The target is the crossover junction endodeoxyribonuclease RuvC from Bdellovibrionota.

Target sequence: MKILGIDPGSRKAGWALIEKNGRKITYLASGTLRYDKIDNFMDRLAVIYNSLEELMNEYAPDEVSVESLIYVKSVTSLAKLAQARGAMLAAVLQTHQGKVFEYSPNLIKSAVSGYGHSDKAAIEKSLRMIFGSIEFSSSDESDALAIALCHSLNTGKVSVQNKSIKSKSRSLKSVFKDRV

Starting minibinder sequence: DEMRRIYERYSKELMRRKKAALGAGDLAGAEHYRLLLRRLLQAFKAYKRSGDAEAFLREAESLISQ

Folding the sequences together gives this model.
């Protein structure tokens, strides 16, 4: 099974492709989609869509994994990230309906390094221990690889990882099923 | 996996045709190839679910001939 991880951003995005065969997880490819030189944000959304469509056509993954949208430091940044992420998902869902999975940042970190609050350096070290020596062109690639790895550890039964993540509040009580 | 290699070959050719159409300013041609690429990927995804290689090959051959 081939899993594509996507680390969305309003200026650039990381992607990584892995293969899961039983318990064997293999790195296949990764890269960075750059659209930060396109000043008009609406024009950028069109490029984002086309780039994701081309990525799906090139690699034809079985499943796609993305990071959940979580509050960021500003409303403006959140709005841009949400729009960019919407354009990406619209492109992916043309061919991958029911095959796109979301994971929280803390769940991704916990799955990769065992600690939900691990820093970037710890995550990259864990990835190198798992996949061997990989030369990333950016931290977006390593983030995307972590997102793909997280999904590969949760394939088939999301409830296994859901039990390791506790609800912080009864008002957020939900039947966990890849929340978002 | 023989069907994945066929998919990759046909996808690469349709992408080449789309690029050529864009470079010539043929926007209608580029859109035509974009839609064929989508159908090819949908056909490959359907093959991955069903295992029906003959259905995939028929659709792929039809798409590459357009």
């Amino acid at each position: 099974m081939k899993i594509l991880g996507i680390d969305p951003g309003s200026r650039k995005a990381g992607w990584a492709l892995i293969e899961k065969n039983g318990r064997k997880i293999t790195y296949l490819a990764s890269g960075t989609l750059r659209y930060d030189k396109i000043d008009n944000f609406m024009d950028r959304l069109a490029v984002i869509y086309n780039s994701l469509e081309e990525l799906m056509n090139e690699y034809a993954p079985d499943e796609v994994s993305v990071e959940s949208l979580i509050y960021v430091k500003s409303v403006t940044s959140l709005a841009k990230l949400a729009q960019a992420r919407g354009a990406m998902l619209a492109a992916v869902l043309q061919t991958h309906q029911g095959k796109v999975f979301e994971y929280s940042p803390n769940l991704i970190k916990s799955a990769v390094s065992g600690y939900g609050h691990s820093d970037k350096a710890a995550i990259e070290k864990s990835l190198r221990m798992i996949f061997g020596s990989i030369e990333f062109s950016s931290s977006d690639e390593s983030d995307a690889l972590a997102i793909a790895l997280c999904h590969s550890l949760n394939t088939g039964k999301v409830s296994v990882q859901n039990k390791s993540i506790k609800s912080k509040s009864r008002s957020l009580k939900s039947v966990f099923k890849d929340r978002v | 996996d023989e069907m994945r290699r066929i998919y990759e070959r046909y996808s690469k050719e349709l992408m080449r045709r789309k690029k050529a159409a864009l470079g010539a300013g043929d926007l209608a041609g580029a859109e035509h190839y974009r839609l064929l690429l989508r159908r090819l990927l949908q056909a490959f995804k359907a093959y991955k679910r069903s295992g029906d290689a003959e259905a995939f090959l028929r659709e792929a051959e039809s798409l590459i001939s357009q």

All structures and binding effects described here are predicted by computation, and none has been measured.

## Variant 1: R34K/L37S

Both replacements are in binder helix 2, where Arg34 lies against the target's Glu53 and forms a salt bridge with it, and Leu37 grazes the target's Asn57. Predicted affinity falls sharply relative to the starting design, which remains the template. The variant has no reliable docked position, so its contacts cannot be read. Lysine keeps the charge but lacks arginine's broad guanidinium group, and serine may weaken the helix; either could be responsible.

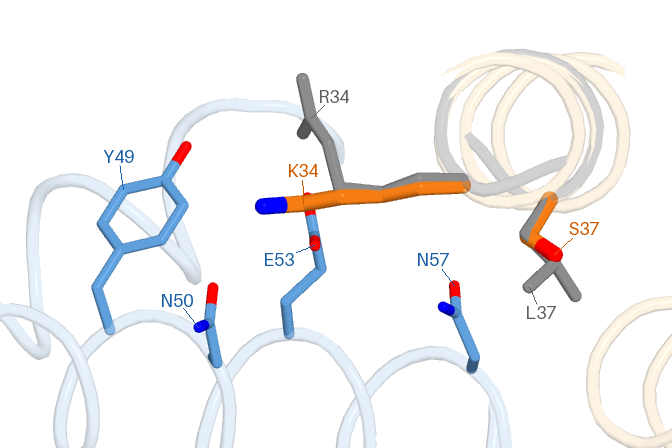
R34K/L37S laid onto the template's pose, with old side chains in gray, new ones in orange and target residues Tyr49, Asn50, Glu53 and Asn57 in blue. The close-ups each come from a single predicted structure, whose polar contacts are dashed; the text counts only contacts that most of the models share.

## Variant 2: M15Y

Met15, in binder helix 1, rests against the target's Asn57. With tyrosine there, predicted affinity falls steeply, and no convincing complex emerges. A rigid aromatic ring probably fits poorly where flexible methionine can adapt, so the template keeps Met15.

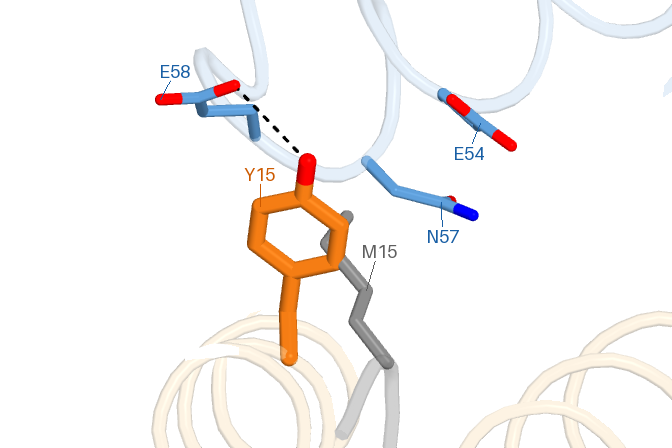
M15Y beside target residues Glu54, Asn57 and Glu58.

## Variant 3: R38N

From binder helix 2, Arg38 hydrogen-bonds to the target's Tyr49 and Gln94, leans on that glutamine and forms a salt bridge with Glu53. Predicted affinity falls with this replacement, and it is dropped. The binder's placement becomes uncertain, but asparagine, short and neutral, seems unlikely to reach the polar groups that arginine does.

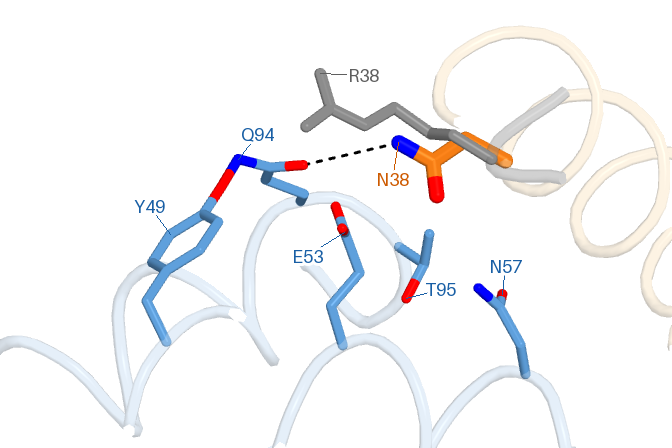
R38N among target residues Tyr49, Glu53 and Gln94.

## Variant 4: L41R/R58E

Leu41 of binder helix 2 nestles against the target's Met56, Ala60 and Thr95, while Arg58 of binder helix 3 has no lasting contact with the target. The pair brings a large fall in predicted affinity and is not kept. There is no dependable pose to inspect. Burying a charge in a largely nonpolar patch is the likelier cause, although an effect of R58E on the binder's fold cannot be excluded.

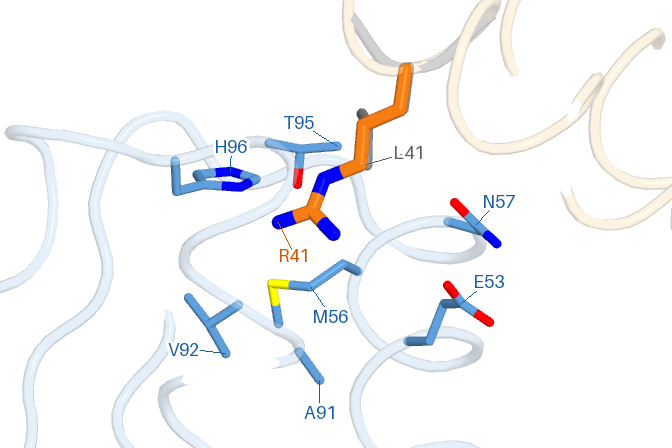
L41R superposed on the template's pose, near target residues Met56, Thr95 and His96.

## Variant 5: M15L/R38P

This variant alters the binder's Met15, which touches target Asn57, and its Arg38, which links target Tyr49, Glu53 and Gln94. Predicted affinity falls far below that of the template, which stays in place. No clear binding mode is found. Proline removes the long polar side chain and probably distorts helix 2, since it cannot donate a backbone hydrogen bond. Whether Leu15 would be tolerated alone remains open.

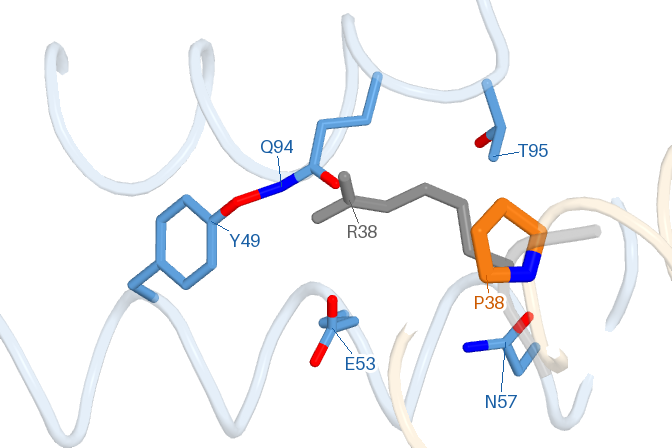
R38P facing target residues Tyr49, Glu53 and Gln94.

## Variant 6: R4N/K18P

In binder helix 1, Arg4 hydrogen-bonds to the backbone of the target's Tyr59 and Ala60 and lies against its Lys2, despite their like charges. The binder's Lys18 forms a salt bridge with target Glu54. Replacing both makes predicted affinity fall heavily, so neither change is kept. The complex is poorly defined. Any relief of repulsion with Lys2 is presumably outweighed by asparagine's short reach, the loss of the salt bridge or a proline within the helix.

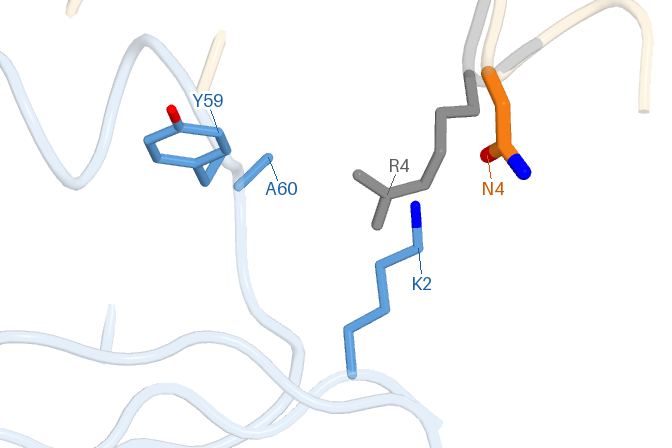
R4N overlaid on the template's pose, with target residues Lys2, Tyr59 and Ala60.

## Variant 7: Y7F/F44H

The binder's Tyr7 in helix 1 and Phe44 in helix 2 both press on the target's Ala60, and Tyr7 also hydrogen-bonds to the backbone of target Asn57. Predicted affinity falls sharply, and the template is unchanged. The variant cannot be placed with confidence. Phenylalanine lacks tyrosine's hydroxyl, and histidine makes a smaller, more polar cover for alanine; either loss, or both, could matter.

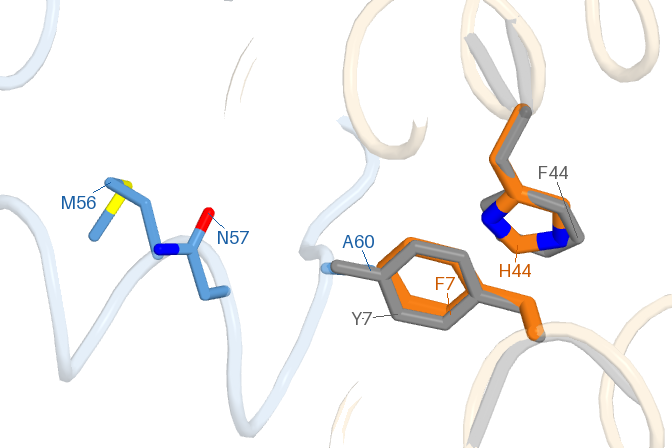
Y7F/F44H laid onto the template's pose, around target residues Met56, Asn57 and Ala60.

## Variant 8: K45R

Lys45, in binder helix 2, hydrogen-bonds to the backbone of the target's Asp62 and rests on its His96. Predicted affinity rises with arginine, and this variant becomes the template. Arg45 keeps both contacts, adds a hydrogen bond to the backbone of target Pro61, and settles against Asp62 in a salt bridge. The gain plausibly comes from the guanidinium group, which can engage backbone carbonyls and a carboxylate at once.

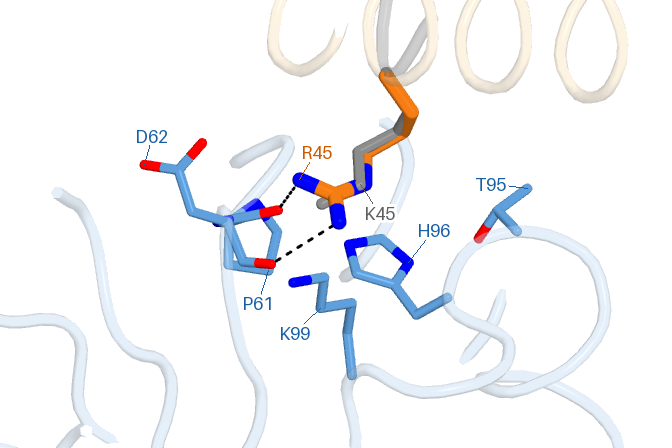
K45R with target residues Pro61, Asp62 and His96.

## Variant 9: R4W/Y7S

Both of these binder helix 1 residues hold the target's backbone, Arg4 at Tyr59 and Ala60, and Tyr7 at Asn57. They also lie against target Lys2 and Ala60, respectively. The result is a large fall in predicted affinity, and the pair is discarded. No trustworthy pose is available, but tryptophan is unlikely to reproduce arginine's hydrogen bonds, and serine probably holds its hydroxyl too far back to stand in for tyrosine.

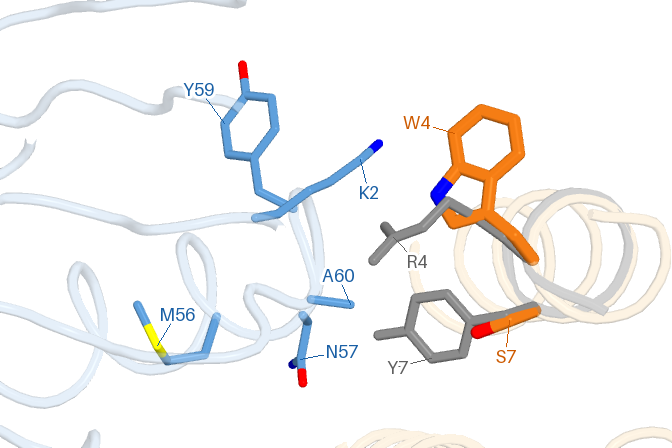
R4W/Y7S superposed on the template's pose, beside target residues Lys2, Asn57, Tyr59 and Ala60.

## Variant 10: R38K/F44Y

In binder helix 2, Arg38 engages the target's Tyr49, Glu53 and Gln94, and Phe44 covers its Ala60. Predicted affinity stays about level, so the template is retained. Lys38 still touches and hydrogen-bonds to Gln94 but loses the other partners, while Tyr44 covers Ala60 as before.

Elsewhere, the binder's Arg45 gains hydrogen bonds to target His96 and the Thr95 backbone, and its Arg4 parts from target Lys2 and loses the bond to the Ala60 backbone. These shifts may offset one another. A long, positive side chain appears to suffice at position 38, at least alongside Tyr44.

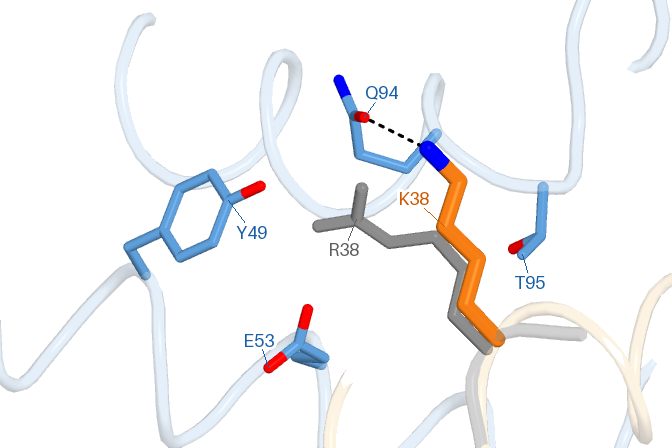
R38K near target residues Tyr49, Glu53 and Gln94.

## Variant 11: R39Q

Arg39 sits in binder helix 2 without any persistent partner on the target. Predicted affinity is essentially unchanged by glutamine, and the template stays as it is. Gln39 finds no partner either, which suggests that this position contributes little to the interface.

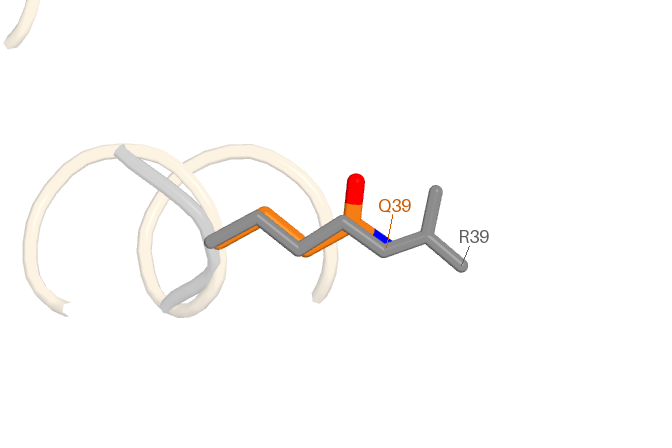
R39Q, with no target residue close enough to be drawn.

## Variant 12: R39Q/R49E

The same replacement now comes with a charge reversal at Arg49, further along binder helix 2. Neither arginine makes steady contact with the target. Predicted affinity rises, and both replacements join K45R in the template. The binder's Glu49 forms a salt bridge with target Lys99, Gln39 remains unengaged, and Arg45 gives up its bond to the backbone of target Pro61. Since R39Q alone makes no clear difference, R49E is the likely source of the gain, presumably by putting a complementary charge near Lys99.

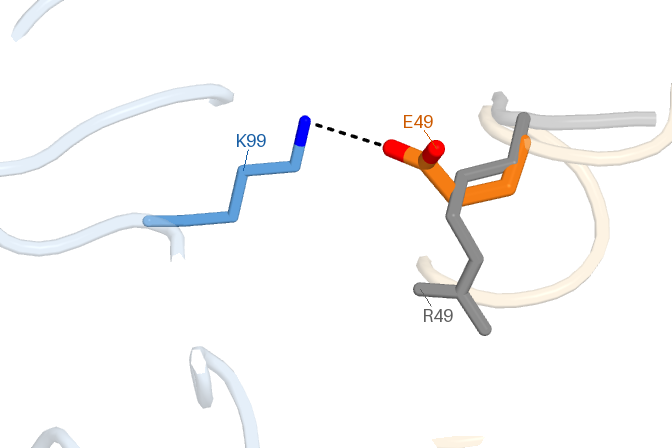
R49E and target residue Lys99.

## Variant 13: L41F/Q42R

In the template's helix 2, Leu41 fits against the target's Met56, Ala60, Thr95 and His96. Its neighbour Gln42 hydrogen-bonds to the backbone of target Gln94 and touches Thr95. Predicted affinity falls steeply, and neither replacement is carried forward. The binder has no well-defined pose. Phenylalanine may be too bulky for the space leucine fills, though the new charge at position 42 could also contribute.

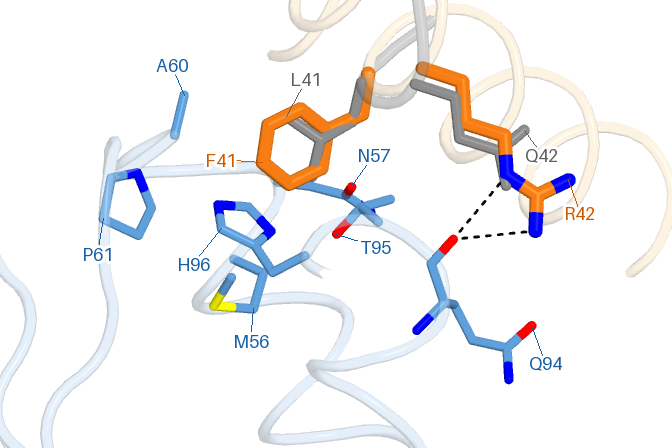
L41F/Q42R among target residues Met56, Ala60, Gln94, Thr95 and His96.

## Variant 14: R34Q

Arg34 of binder helix 2, which lies along the target's Glu53 and pairs with its charge, is here replaced alone. The fall in predicted affinity is large, and arginine stays. No reliable complex is obtained, but neutral glutamine cannot form the salt bridge. Variant 1 hints that arginine's shape matters as well as its charge, although L37S clouds that comparison.

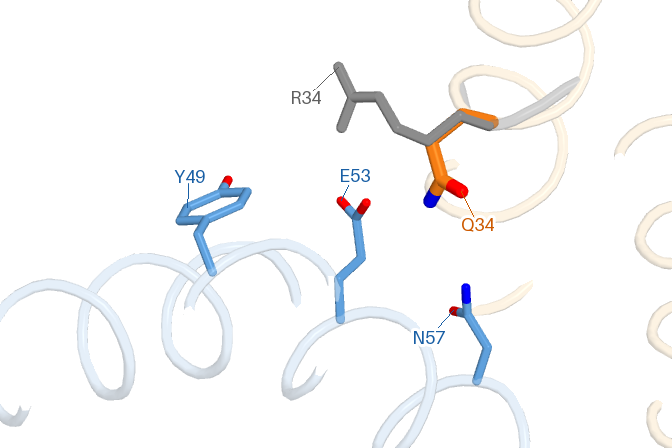
R34Q overlaid on the template's pose, with target residues Tyr49, Glu53 and Asn57.

## Variant 15: Q42I/K48R

On binder helix 2, Gln42 bonds to the target's Gln94 backbone and touches its Thr95, while Lys48 forms a salt bridge with target Asp62. Predicted affinity rises, making this variant the template. Ile42 loses the hydrogen bond but stays against Thr95, Arg48 keeps the salt bridge, and the binder's Met15 eases away from target Glu58. These contacts do not explain the gain. Isoleucine may suit threonine's methyl group, or arginine may pair better with aspartate, but neither replacement is tested alone.

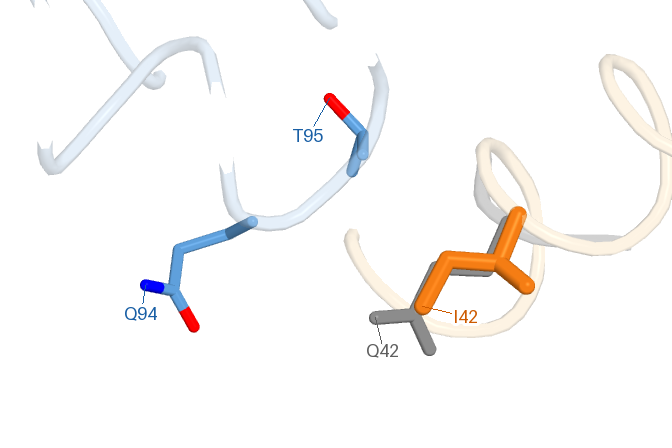
Q42I beside target residues Gln94 and Thr95.

## Variant 16: M15F/E49L

In this template, Met15 of helix 1 only brushes the target's Glu54, Asn57 and Glu58, and Glu49 of helix 2 has just a marginal contact with target Lys99. Predicted affinity falls sharply, so the template stands. The variant's pose is uncertain, and such light contacts hardly account for the size of the loss. An aromatic ring at position 15 may again fit badly, as with M15Y, and removing the negative charge near Lys99 may add to the cost.

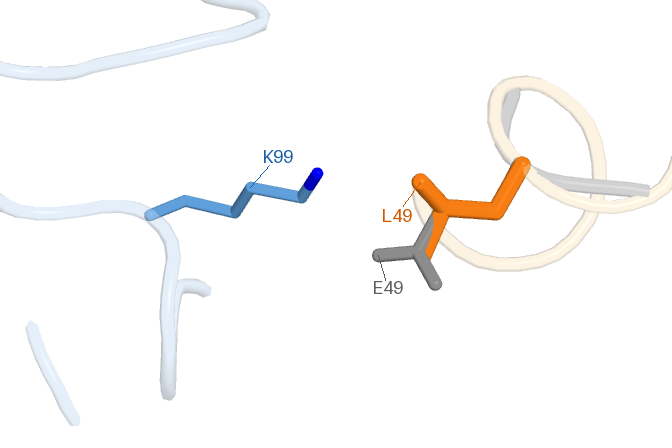
E49L laid onto the template's pose, near target residue Lys99.

## The best design and what the target wants

The best design overall is variant 15, which carries R39Q/Q42I/K45R/K48R/R49E, all in helix 2. Its predicted affinity is far above that of the starting design, and its interface is modelled with confidence.

Final sequence: DEMRRIYERYSKELMRRKKAALGAGDLAGAEHYRLLLRQLLIAFRAYRESGDAEAFLREAESLISQ

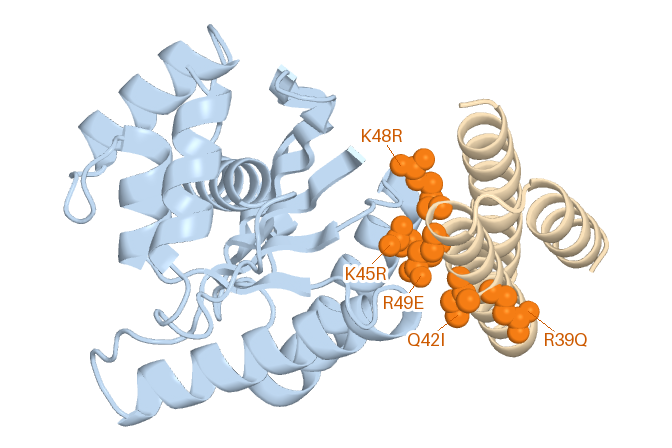
The whole final complex, with the target in pale blue, the binder in pale orange and the side chains that differ from the start as orange spheres.

The predictions favor a binder with a compact nonpolar centre surrounded by long, charged side chains. At the centre, the binder's Leu41 meets target Met56, Ala60, Thr95 and His96, with Ile42 beside it on Thr95. The binder's Tyr7 and Phe44 cover Ala60, and Tyr7 also bonds to the target's Asn57 backbone. Tyrosine at position 44 appears acceptable, at least together with Lys38.

Around that centre, the favored designs meet the target's acidic residues with positive ones: binder Lys18 for target Glu54, binder Arg34 and Arg38 for Glu53, and binder Arg45 and Arg48 for Asp62. The case for arginine is clearest at positions 34 and 45, while position 38 seems to need enough length to reach target Gln94. The binder's Arg4 holds the target backbone at Tyr59 and Ala60. Near target Lys99 the charge preference reverses, and glutamate is favored over arginine at binder position 49, although its salt bridge does not persist in the final design. Position 39 accepts either arginine or glutamine.

The predictions argue against an aromatic ring at binder position 15 and against shorter, neutral residues at 34 or 38. With less certainty, because the evidence comes from paired replacements, they also disfavor charge or extra bulk at 41, loss of the hydrogen-bonding groups of Arg4 and Tyr7, and proline in either interface helix.